The target is a STAS-like domain-containing protein from Burkholderia: MVIRALDLVAQCYSNADGQKVYEAIVRLLSKGEPVVVSFDGVDAVPSSFVNSAFIALLEKFPFDRVKQLLSFRQTTPQINEMIRSRFAFEAERRARSH

The starting binder is a nanobody (VHH): QVQLQESGGGLVQPGGSLRLSCAASGSISSNSHAGWYRQAPGKQREPVAISQPFGITNYAEPVKGRFTISRDNAQNKVYLQMNSLKPEDTAVYYCWLVREGERELSWGQGTQVTVSS

Predicted complex (target, then binder):
């Protein structure tokens, strides 16, 4: 399934914006469907959006499953780095936690 | 939607190799996403490998170091090279593809891989 973020939210900014994107993704991932999120029309995203949209998926799915099912297109360098760094931080945090 | 057809499955002994091929009825570009799933008897379908734009790939943990996804955009094909096969790799393997501008993924019909002595 391809999901265009701006079809779901007016902008990719707040935690609430991210949660709407999360709710669409989580249903598809629960069915085992690959999801491609399109950032067409979006120049940048803050960590608040990435956390609620994508990092929150790790509460329901193993990291390996998220990496296999979730991918992105029409991103900018800022969007790529924000997503990468937030997932990297969460992976390090989980490796230190029990 | 593009039509996909997998091939290259079969029976192989443990430790053997197979190369799966997925032929697309339409063009594949550098902006396309493609991947492989598998479903073993009595189990849920699971992801195996994904090929993203610009050569970015990811693999399921059980196949890392043994399987390699690749594609030939000029030939409209996606491949899965499977080495060091184990009985646990026995499944029907499905390819999927989504091209730039498409809203839905296309799925193949599957090819059987059986790893058995």

The site spans target strand residues Met1, Val2, Arg4, Val36, Ser38 and Leu70 to Arg73, helical residues Asp64 and Lys67 to Leu69, and loop residues Gly32 to Pro34 and Gln74. Numbering runs sequentially along each chain and follows no antibody scheme.

None of these binders has been made or assayed, so every structure and outcome is a prediction. Each variant is built on the best design so far, called the template, and compared with it.

## Position 59

What happens with Y59Q, in the binder's CDR2?

The variant ranks higher and becomes the template. The starting nanobody has no reliable placement on the target, so Tyr59 offers no contacts for comparison. Gln59 only grazes target Asp64 and Gln68. A slimmer, flexible amide may suit this polar helix better than an aromatic ring does.

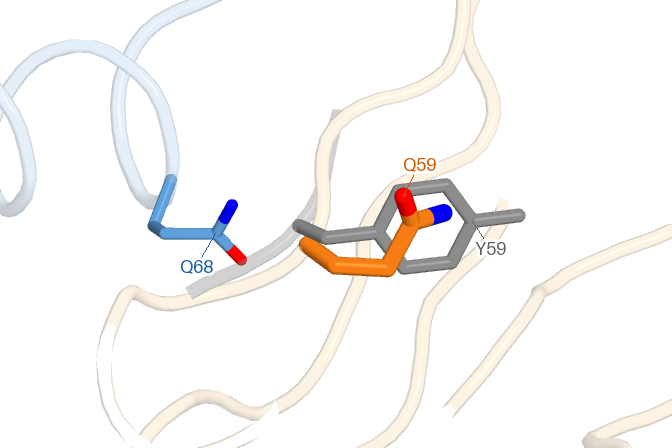
Y59Q beside target Gln68, with the old side chain gray, the new one orange and the target blue. In every panel, a dashed line is a polar contact in that particular model; the description keeps to bonds found in a majority of the models.

## Positions 33 and 103

How do H33I in CDR1 and R103W in CDR3 fare together?

Their predicted effect is positive, and both are carried forward. His33 rests against target Val36 and Arg73 and hydrogen-bonds to the Phe72 backbone, whereas Ile33 loses that bond and sits against Val36 and Ser71. Binder Arg103 forms a salt bridge with target Asp7 but lies near the like-charged Arg4; Trp103 instead covers Val2, Arg4 and Ser38.

Elsewhere, binder Gln52 loses its packing with target Ser71, and binder Lys64 is no longer near target Lys67. More nonpolar contact and less repulsion plausibly outweigh the lost bonds, though neither mutation can be credited alone.

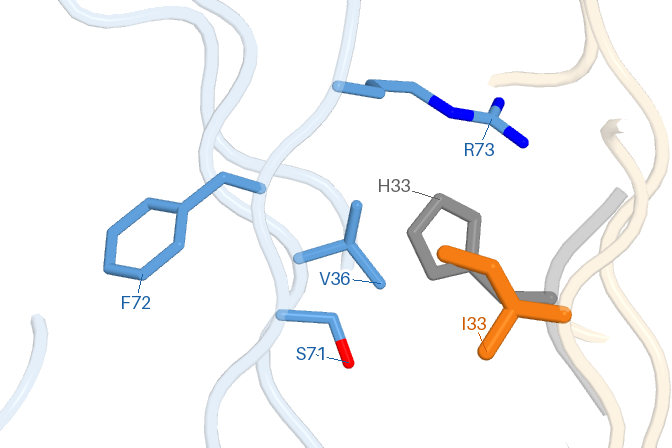
H33I with target Val36, Ser71, Phe72 and Arg73.

## Positions 101 and 105

What follows from pairing G101I with L105R in CDR3?

This variant ranks far lower and cannot be placed reliably. In the template, Gly101 brushes target Arg73, while Leu105 nestles against target Met1 and Pro34. A charged arginine probably suits that nonpolar patch poorly, but Ile101 may contribute too.

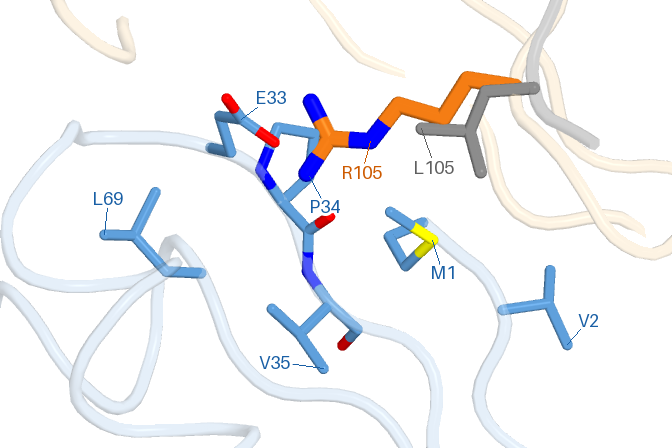
L105R laid onto the template's pose, with target Met1, Val2, Glu33, Pro34, Val35 and Leu69.

## Position 33

What does I33T do in CDR1?

The predicted effect is strongly negative. Ile33 lies against target Val36 and Ser71, and with threonine no dependable complex emerges. Threonine keeps the branched shape but is shorter and carries a hydroxyl, which suggests that this spot needs isoleucine's nonpolar bulk.

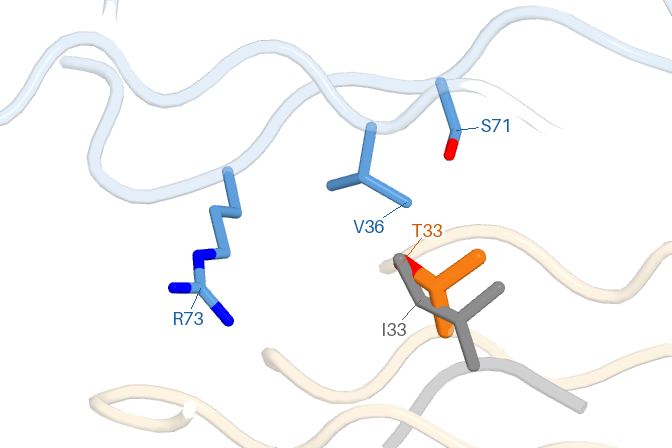
I33T with target Val36, Ser71 and Arg73.

## Glutamine at 99

How does R99Q, which removes a positive charge from CDR3, compare?

It ranks lower. Arginine and glutamine both hydrogen-bond through their backbone to target Arg73, and the variant even gains a salt bridge from binder Lys64 to target Asp64. These contacts do not explain the drop.

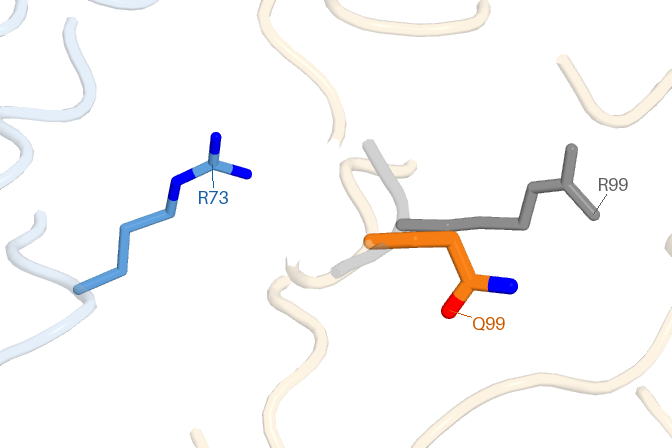
R99Q with target Arg73.

## Tryptophan at 52

What is the effect of Q52W in CDR2?

The variant falls far below the template. Gln52 hydrogen-bonds to target Ser71, while the tryptophan version finds no convincing orientation on the target. The large indole may be unable to fit beside the strand and preserve that bond.

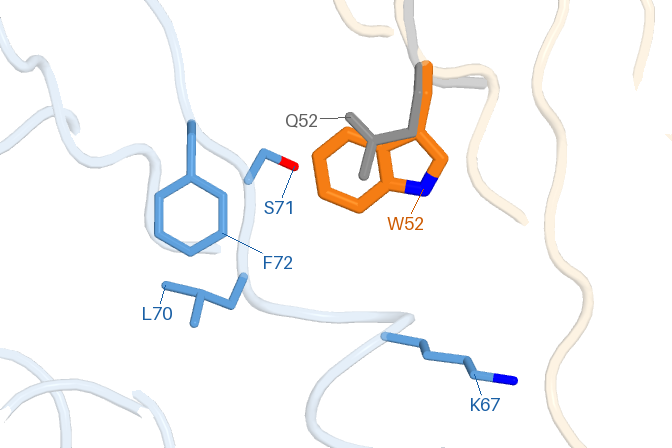
Q52W laid onto the template's pose, with target Lys67, Leu70, Ser71 and Phe72.

## Glutamate at 99

What if R99E reverses a charge in CDR3?

The predicted effect is negative. An acid might seem a natural partner for target Arg73, yet Glu99 makes only the backbone hydrogen bond that Arg99 already provides. As with glutamine, arginine's advantage is not visible in the contacts.

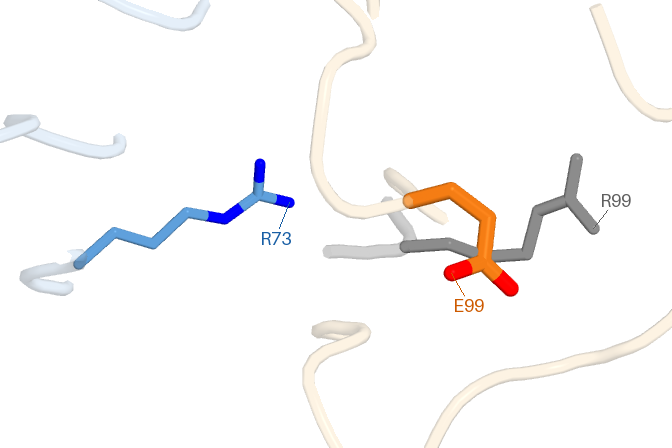
R99E with target Arg73.

## Histidine at 52

Where does Q52H in CDR2 leave the design?

It ranks higher, and His52 joins the template. Like glutamine, histidine hydrogen-bonds to target Ser71, but it also presses against that residue and bonds to the backbone of target Lys67. Binder Lys64 gains a salt bridge with target Asp64, while coming near the like-charged Lys67. A compact polar ring seems to supply both bonding and packing where tryptophan may be too large.

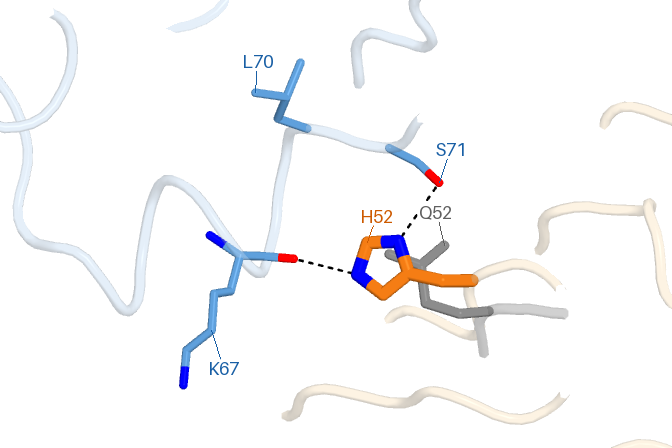
Q52H with target Lys67, Leu70 and Ser71.

## Positions 50 and 101

How does the design respond to I50W in CDR2 with G101S in CDR3?

It ranks much lower, and its position on the target becomes uncertain. The template's Ile50 leans on target Gln68, and Gly101 has only a glancing contact with target Arg73. Crowding of the helix by tryptophan is a plausible cause, although the two mutations are not separated here.

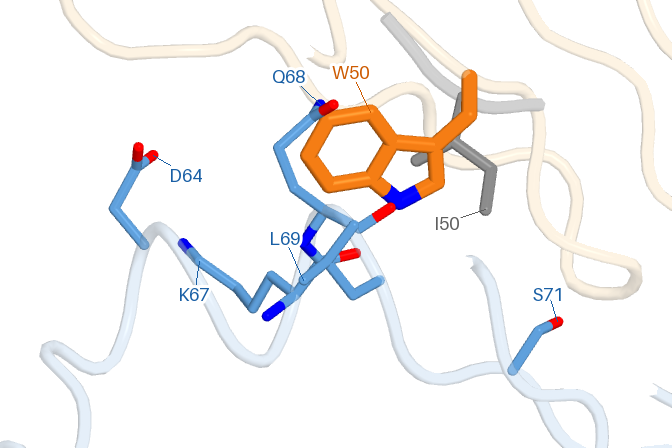
I50W laid onto the template's pose, with target Asp64, Lys67, Gln68, Leu69 and Ser71.

## Proline at 102

What comes of E102P in CDR3?

A large negative effect is predicted. Glu102 hydrogen-bonds through its backbone to target Arg73, and the proline variant has no trustworthy placement. Proline restricts the backbone and lacks an amide hydrogen, so it may distort this loop, though losing glutamate could matter in itself.

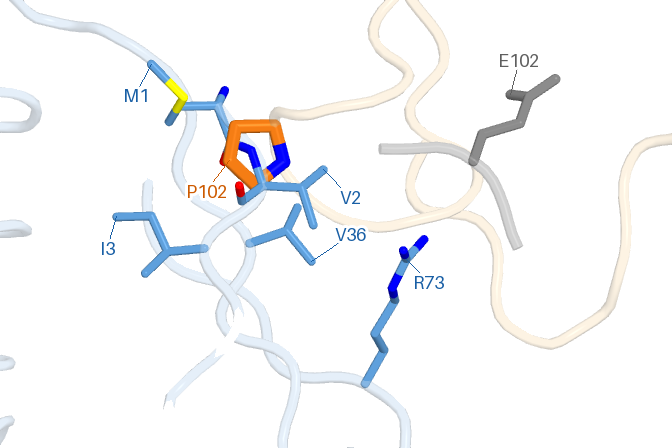
E102P laid onto the template's pose, with target Met1, Val2, Ile3, Val36 and Arg73.

## Position 101

What does G101Q do by itself in CDR3?

The predicted effect is positive, making this variant the template. Gly101 skims target Arg73, whereas Gln101 has no persistent target contact, so direct interactions do not account for the gain. Replacing flexible glycine might steady the loop. Glycine is evidently not required here, although that does not show that the earlier isoleucine and serine are harmless.

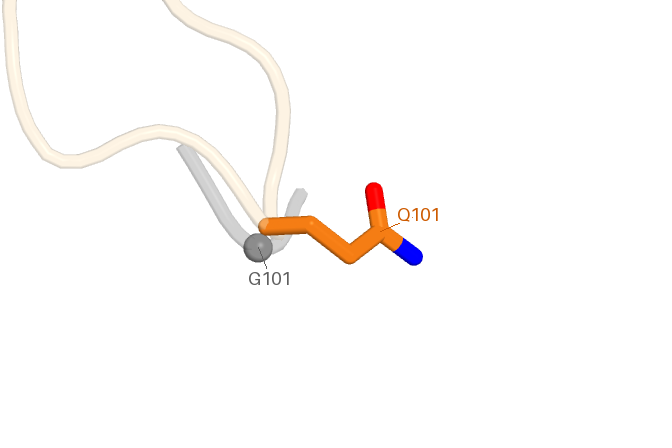
G101Q, with no target residue close enough to be drawn.

## Tryptophan at 102

How does E102W in CDR3 turn out?

It ranks far lower. The template has the backbone bond from Glu102 to target Arg73, while the variant yields no well-defined complex. Since two very different replacements both fare badly, glutamate's charge or its influence on loop shape may matter.

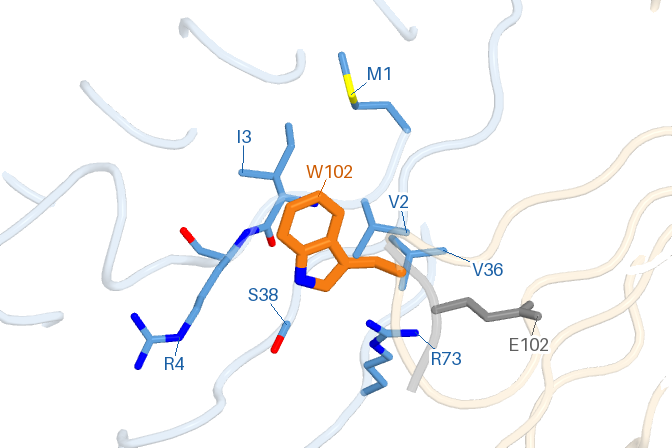
E102W laid onto the template's pose, with target Met1, Val2, Ile3, Arg4, Val36, Ser38 and Arg73.

## Position 29

Where does S29T in CDR1 rank?

It is about level with the template, which keeps Ser29. Neither residue makes lasting contact with the target, so the extra methyl group probably has little to act on.

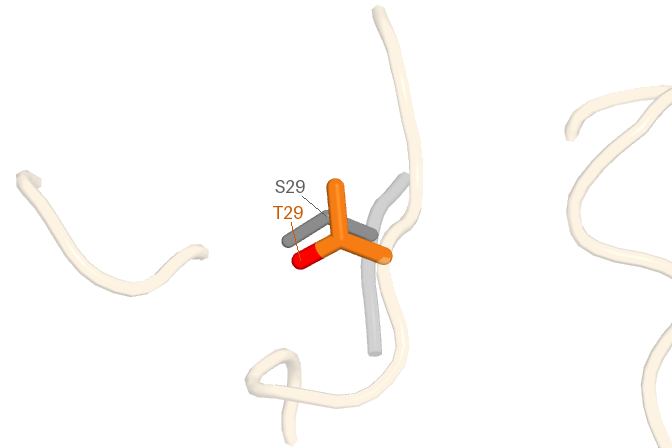
S29T, with no target residue close enough to be drawn.

## Position 50

What happens when I50L swaps one isomer for another in CDR2?

The variant ranks lower. Both side chains rest on target Gln68, but three other interactions disappear: the hydrogen bonds from binder His52 to the target Lys67 backbone and from binder Asn58 to target Gln68, and the salt bridge from binder Lys64 to target Asp64. Moving the branch point may shift how this whole face meets the helix.

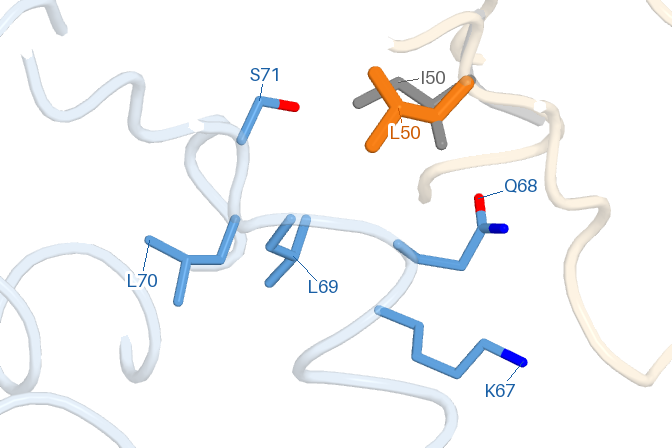
I50L with target Lys67, Gln68, Leu69, Leu70 and Ser71.

## Position 98

What is predicted for V98P in CDR3?

The effect is strongly negative, leaving no reliable bound arrangement. Val98 makes only light contact with target Val2, Val36 and Arg73. It does, however, directly precede the stretch whose backbone bonds to Arg73, and proline may bend that stretch out of place.

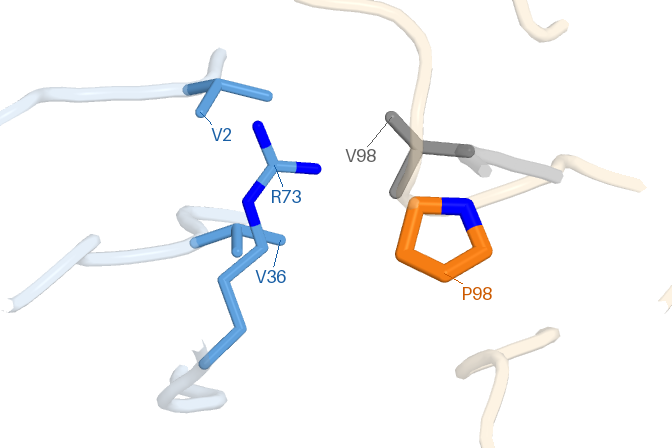
V98P laid onto the template's pose, with target Val2, Val36 and Arg73.

## Position 105

How does L105V in CDR3 compare with the template?

It ranks lower. Leu105 fits against target Met1 and Pro34, which the shorter valine scarcely reaches. Binder Val98 gains packing with target Val2, while binder Asn58 loses a hydrogen bond to target Gln68. This patch appears to need reach as well as nonpolar character.

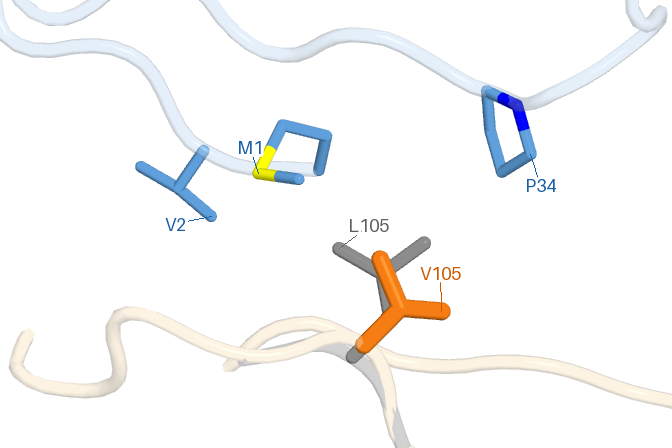
L105V with target Met1, Val2 and Pro34.

## Positions 96 and 104

What do W96Y and E104L do together in CDR3?

Their predicted effect is large and negative, and the nanobody's placement becomes unclear. In the template, Trp96 lies against target Pro34, and Glu104 just brushes target Val2. A smaller ring may cover the proline less well, or losing the charge may alter the loop; the pair cannot distinguish these causes.

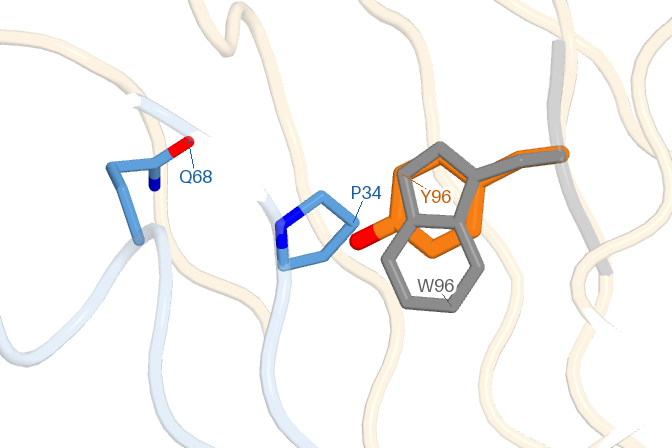
W96Y laid onto the template's pose, with target Pro34 and Gln68.

## The resulting design

The best design carries Y59Q, H33I, R103W, Q52H and G101Q: QVQLQESGGGLVQPGGSLRLSCAASGSISSNSIAGWYRQAPGKQREPVAISHPFGITNQAEPVKGRFTISRDNAQNKVYLQMNSLKPEDTAVYYCWLVREQEWELSWGQGTQVTVSS

It ranks far higher than the starting nanobody, and its interface is predicted with confidence.

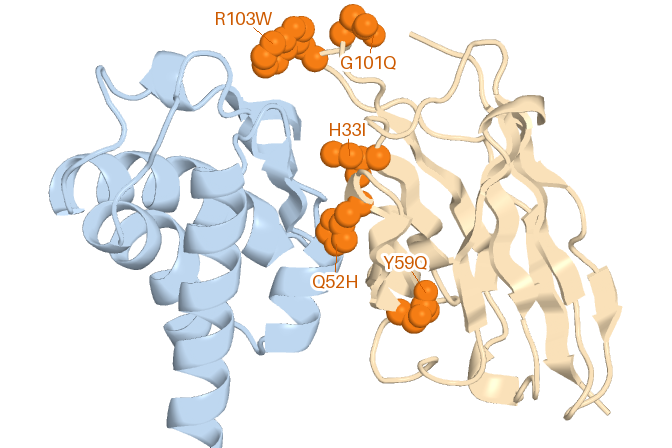
The final complex, with the target pale blue, the binder pale orange and side chains that differ from the start as orange spheres.

## What this target wants

The predictions favor nonpolar side chains of the appropriate size over the target's strands and adjoining loop. Binder Ile33 meets target Val36 and Ser71, Trp103 covers Val2, Arg4 and Ser38, and Leu105 reaches Met1 and Pro34. Binder Tyr37, Trp96 and Trp107 add aromatic surfaces around that same proline.

Toward the helix, they favor a close fit with hydrogen bonds. A compact His52 links target Ser71 and the Lys67 backbone, while binder Ile50, Asn58 and nearby framework residues gather around target Gln68. Binder Lys64 pairs with target Asp64, and glutamine is preferred to tyrosine at binder position 59.

In CDR3, the backbones of Arg99, Glu100 and Glu102 hold target Arg73. The predictions support keeping Val98, Arg99 and Glu102, with glutamine at 101. They argue against proline at 98 or 102, tryptophan at 52 or 102, and even the modest-looking substitutions of threonine at 33, leucine at 50 and valine at 105.